# Designing a nanobody against Acidianus Rpo8

The surface this nanobody covers on Rpo8, a DNA-directed RNA polymerase subunit from Acidianus, is built mostly of β-strands, with some adjoining loops. It mixes aliphatic and aromatic side chains with a lysine and an arginine. All structures and outcomes here are computed predictions, and none comes from an assay.

Target: MQSNTTEFKEDGIVNSIEAGALRDLYIVKINTDNINISLDVTRQINIFNKDEKVTIIISRTRPNFTDNDFCGQGYIVTEKKSDHGYVTIISLYGLIVRIESQQSFINKYGFNIMDHVYFCAIKS

Starting nanobody: QVQLVESGGGLVQAGGSLRLSCAASGRIGDLNMMGWFRQAPGKEREFVAAITWSSGTTYYADSVKGRFTISRDNAKNTVYLQMNSLKPEDTAVYYCAAFLLSKIGGIDKLSEYWGQGTQVTVSS

Predicted complex (target, then binder):
């Protein structure tokens, strides 16, 4: 039962929305208790507002979501140790989710490199 | 900036073998991982196999473990996919992918490059 479902699920807050390195690309920064997230979005798909509460779900199985939510799918490409913890990179087929955490994200939550995952930010 | 040149696709009978190649050229100094994905008609693109560039660690989708082998030639910046014991369900367009990981202003940036795809058709 638990071994068939690997899931990260925590409430978070949109801390900032910043211009990205490319035209029409923005970086949405979201903080939860255990991780800090940087999410690439385009202007067309950006549904986030500063100080907005969201529930972050990262899962091998498709979560329930509505048209008001952000959901993408892709792969955990790499995780690397840094001076301040770990950085895990998820590719949503060209858009990046960058996860900063104190402990290895993949080990703590039972993921593997090249797992197919959904990344969702559910609005409340 | 990065070009991926695929070869080796074709028609083969079930139980047969094919070897795919993908050579990377251009600005590849930050190459982190190369691999193969596939897409059958009416289905989503799915992961097949990947190899980390520096360490040579390999990853496989469950559906191909024991039948497919990924390898690399770092001197030629080339990855290979040896596909043995082919089944009709392996029929798909196979895409080479390259993932480059760099830092810009202290922030991790992942760049993805994709080949044009090569058709693999397995008949019974």

Numbering runs sequentially along each chain, not by an antibody scheme. Each step makes two binder mutations in the working design, the best so far, and is judged against it.

## The M114 patch and the strand at T78

Step 1. What do Y59→D and L101→N do? In CDR2, Y59 rests on target I113 and M114; in CDR3, L101 lies against target K80.

Result: Predicted affinity is far lower, and the model cannot place the binder reliably. Both mutations trade nonpolar surface for a short polar group, which probably suits these contacts poorly.

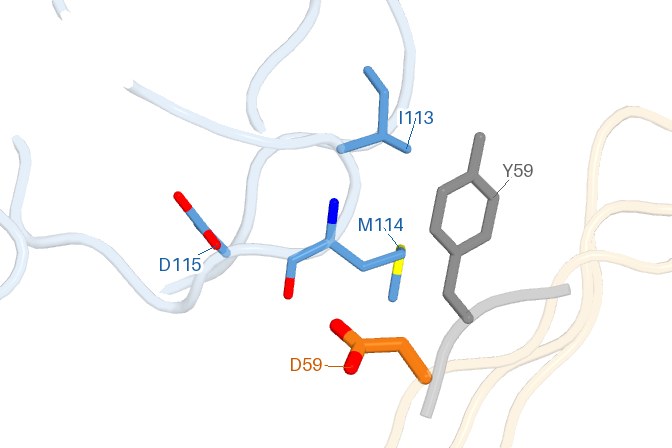
Y59→D near target I113, M114 and D115, with the old side chain gray, the new one orange and target residues blue. Only one of the repeated predictions is pictured each time, with dashes for its possible hydrogen bonds; only those that persist from model to model count as bonds in the text.

Step 2. How do M33→F and G106→Y fare? M33 in CDR1 touches target M114, while G106 in CDR3 has no lasting contact.

Result: The modelled interface deteriorates sharply, leaving no dependable pose. A rigid ring may fit less well than flexible methionine, or the loop may need its glycine.

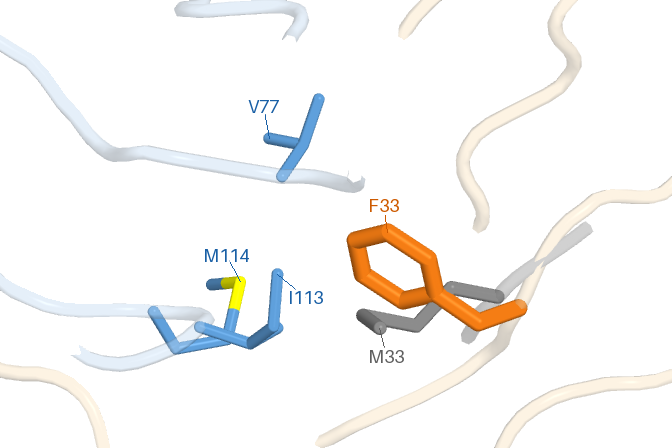
M33→F beside target V77, I113 and M114.

Step 3. What follows from N32→H and S54→E? N32 in CDR1 grazes target V77 and T78, and S54 in CDR2 makes no steady contact.

Result: Predicted affinity is higher, and both mutations enter the working design. H32 packs against target T78 and hydrogen-bonds to it, while binder E112 loses a hydrogen bond to the target G94 backbone. E54 stays clear of the target, so histidine's closer fit is the likelier explanation, though it is not tested alone.

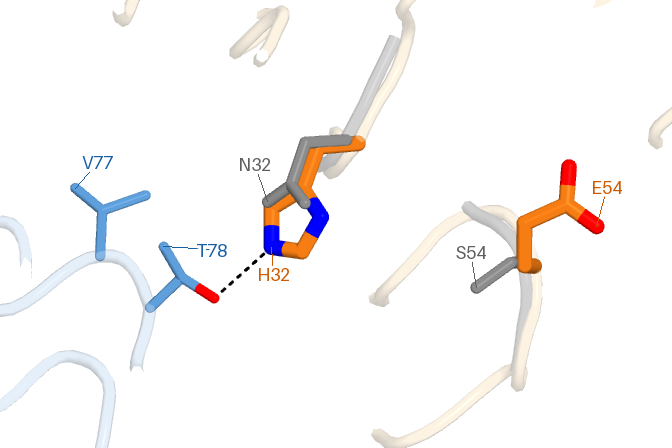
N32→H and S54→E, with target V77 and T78.

## CDR3 and the strand face

Step 4. What happens with L101→F and D108→S? L101 contacts target K80, and D108 forms salt bridges with target K80 and R98 while touching I89.

Result: The variant is much less likely to bind, by the model. F101 reaches target T78, K80 and I89, S108 makes a backbone hydrogen bond to R98, and binder E112 regains its bond to G94. Serine may be too small to replace the lost salt bridges with packing, or F101 may crowd the site.

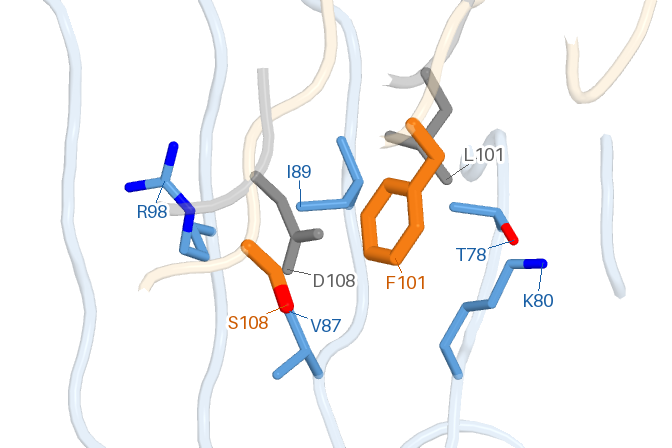
D108→S and L101→F among target T78, K80, V87, I89 and R98.

Step 5. How does the design respond to Y59→W and L110→D? Y59 covers target I113 and M114, and L110 sits on target V77, S91 and I96.

Result: The pair is predicted to diminish binding greatly, and no trustworthy complex emerges. Burying a carboxylate against valine and isoleucine is probably costly, though the larger ring at 59 could also contribute.

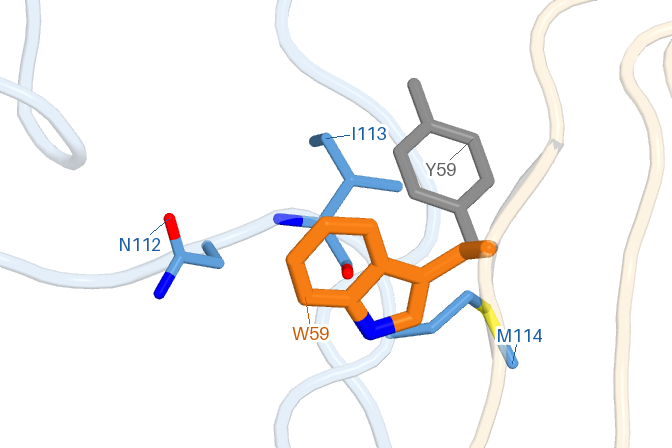
Y59→W laid onto the earlier design's pose, near target N112, I113 and M114.

Step 6. What is the effect of I107→T and E112→L? I107 has no stable contact, whereas E112 hydrogen-bonds to target S91.

Result: The modelled interface improves, and both mutations are kept. L112 lies against target Y93, and T107 brushes R98. The bond to S91 is gone, as is the one from binder H32 to target T78. A nonpolar side chain may suit the tyrosine's surroundings better than a charge, but either mutation could be responsible.

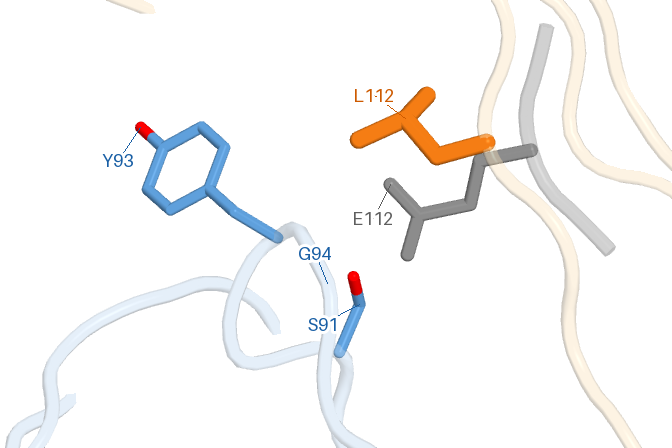
E112→L beside target S91, Y93 and G94.

Step 7. What comes of L110→Y and L112→F? L110 nestles among target V77, I89, S91 and I96, and L112 meets target Y93.

Result: This variant is far inferior by the score, and its placement is uncertain. The space at 110 may fit a branched leucine but not a long, flat ring; F112 may add to the crowding.

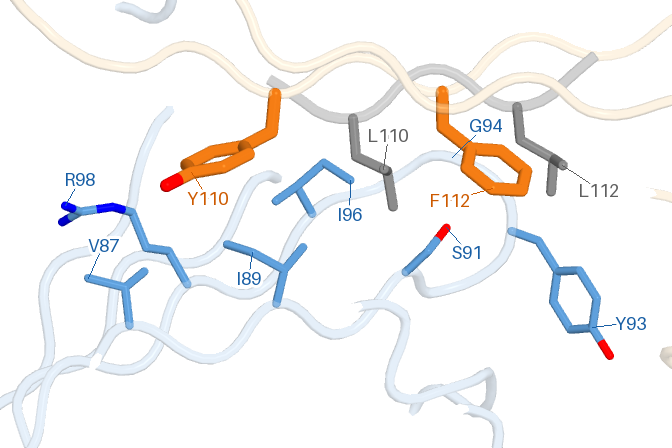
L110→Y and L112→F, with target V87, I89, S91, Y93, G94, I96 and R98.

Step 8. What about I104→V and L110→G? I104 only skims target A21, while L110 contacts target V77, I89, S91 and I96.

Result: Predicted affinity falls steeply, and the model finds no convincing arrangement. Glycine would leave the hydrophobic patch uncovered and loosen the loop, a likelier cause than trimming the peripheral I104.

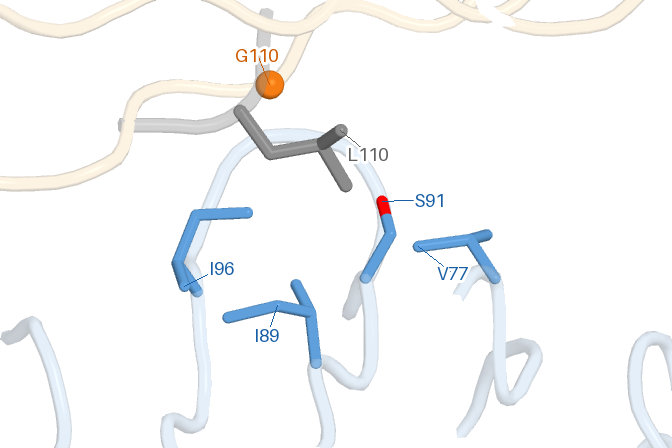
L110→G over target V77, I89, S91 and I96.

Step 9. How do I28→L and D108→F compare? I28 in CDR1 makes no regular contact. D108 pairs with the charges of target K80 and R98 and packs against I89 and R98.

Result: The mutations are predicted to boost binding, and both are carried forward. F108 packs on target K80, V87 and I89, with a backbone hydrogen bond to R98. Binder T107 now rests on R98, and binder K103 no longer sits near the like charges of K80 and R98.

L28 still has no steady contact, which points toward F108 without isolating it. Lysine has a long hydrocarbon stem, and covering it together with two aliphatic neighbours may be worth more than the exposed salt bridges.

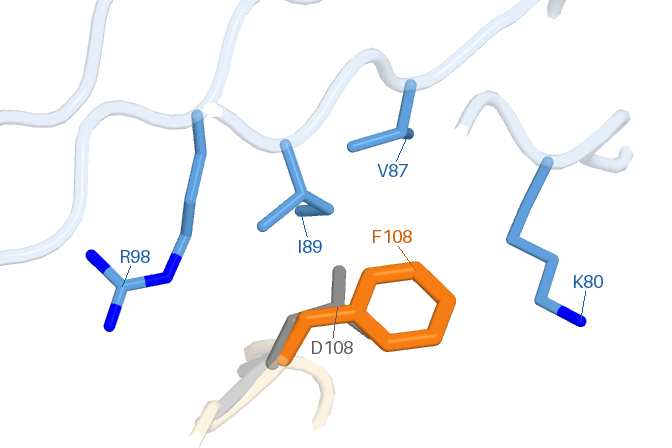
D108→F among target K80, V87, I89 and R98.

Step 10. What do F108→M and L110→V change? F108 spans target K80, V87 and I89 and bonds to R98 through the backbone; L110 covers target V77, I89, S91 and I96.

Result: By the model, binding becomes much less likely, with no well-defined pose. Both replacements are hydrophobic, so shape probably matters too: valine is shorter than leucine, and methionine lacks a broad ring face.

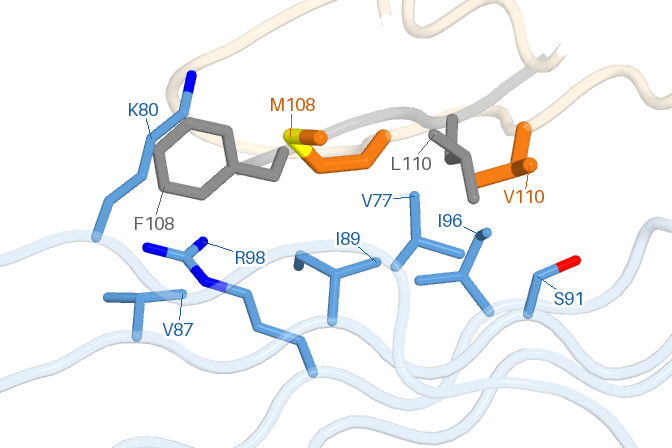
L110→V and F108→M, with target V77, K80, V87, I89, S91, I96 and R98.

## CDR1 and CDR3 around V77, K80 and I96

Step 11. How do H32→W and F99→L turn out? H32 leans on target T78, and F99 in CDR3 on neighbouring V77.

Result: The modelled interface deteriorates badly, and the binder's position is unresolved. Tryptophan may be too bulky beside T78, or leucine may cover V77 less fully.

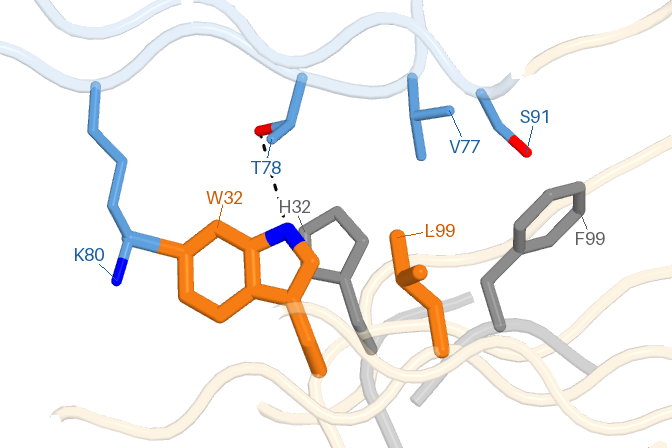
H32→W and F99→L near target V77, T78, K80 and S91.

Step 12. What follows from F108→L and K109→L? F108 packs on target K80, V87 and I89 and has its backbone bond to R98, while K109 barely reaches target I96.

Result: Predicted affinity is much lower. L108 keeps target K80 and V87 but loses I89 and the hydrogen bond, and L109 only grazes R98. The smaller side chain at 108 plausibly leaves the site underfilled, although L109 may share the blame.

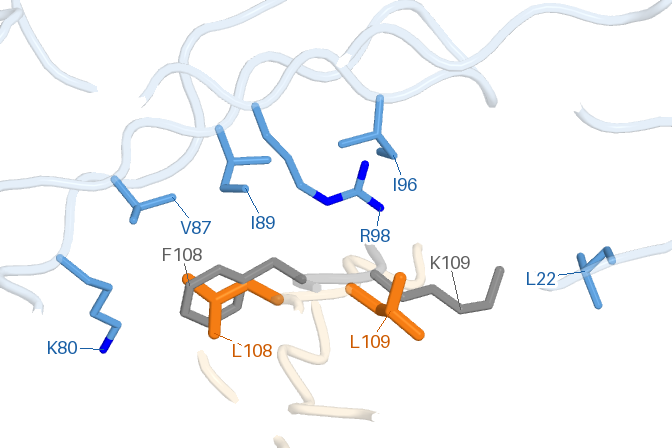
F108→L and K109→L, with target L22, K80, V87, I89, I96 and R98.

Step 13. What happens with G29→E and K109→T? G29 in CDR1 has no persistent contact, and K109 lightly touches target I96.

Result: Predicted affinity is essentially unchanged, so the working design stays as it is. E29 makes no steady contact and T109 brushes I96 as lysine did, suggesting that both positions are peripheral.

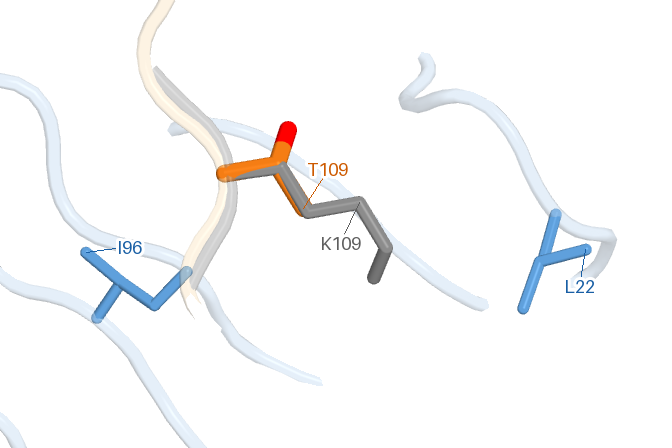
K109→T near target L22 and I96.

Step 14. What is the effect of H32→D and L101→N? H32 contacts target T78, and L101 contacts target K80.

Result: The design is markedly inferior by the score, and the model settles on no reliable complex. Both replacements probably offer less packing along this strand. L101→N also appears in step 1, which casts suspicion on it, though it is never tried alone.

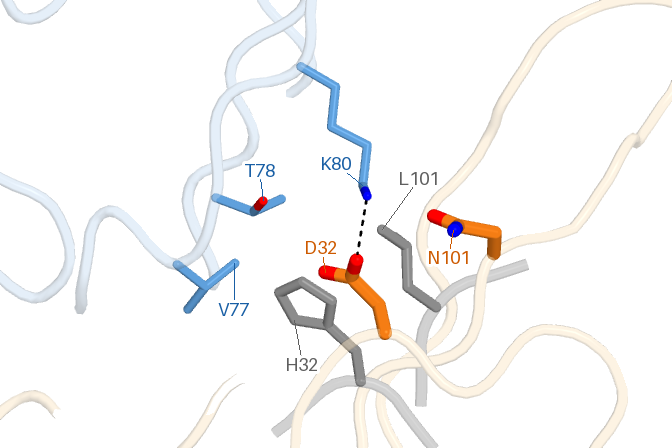
H32→D and L101→N beside target V77, T78 and K80.

Step 15. How do F108→Y and L110→F fare? F108 lies on target K80, V87 and I89 with its backbone bond to R98, and L110 on target V77, I89, S91 and I96.

Result: A large drop in binding is predicted, with no credible pose. As in step 7, a ring may not fit at 110; the added hydroxyl at 108 could also be hard to accommodate.

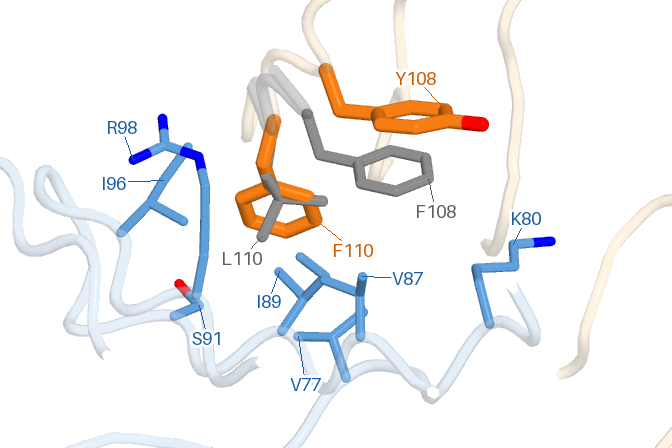
L110→F and F108→Y laid onto the earlier design's pose, with target V77, K80, V87, I89, S91, I96 and R98.

## The whole interface

The best design comes from step 9 and carries I28→L, N32→H, S54→E, I107→T, D108→F and E112→L. Its predicted affinity is far higher than the starting nanobody's, and its interface is modelled with confidence.

Final nanobody: QVQLVESGGGLVQAGGSLRLSCAASGRLGDLHMMGWFRQAPGKEREFVAAITWESGTTYYADSVKGRFTISRDNAKNTVYLQMNSLKPEDTAVYYCAAFLLSKIGGTFKLSLYWGQGTQVTVSS

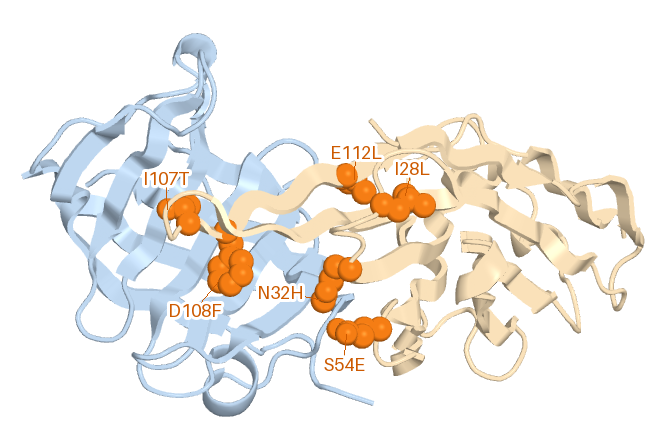
The final complex, with the target pale blue, the binder pale orange and side chains that differ from the start as orange spheres.

The predictions favor close-fitting, mostly nonpolar cover for this target's strands. At the centre, they favor binder L110 on target V77, I89, S91 and I96, and binder F108 on target K80, V87 and I89, with a backbone bond to R98. Binder H32 on T78, F99 on V77, L101 on K80 and T107 on R98 extend that cover. Position 112 does well with uncharged leucine, though its Y93 contact is not evident in the final model.

Alongside, binder M33, F47 and Y59 cover target M114, and Y59 also meets I113. The framework rings F37 and F47 pack on target Y75, with a backbone bond from F47, and binder W114 meets target Y93; these three are never varied.

The predictions argue against replacing L110 with anything smaller, charged or aromatic, against swapping F108 even for similar residues, and against short polar groups at 59 and 101. Because mutations come in pairs, each of these is an inference. The target's positive charges do not appear to need an acidic partner at 108, where the model favors a well-fitted ring.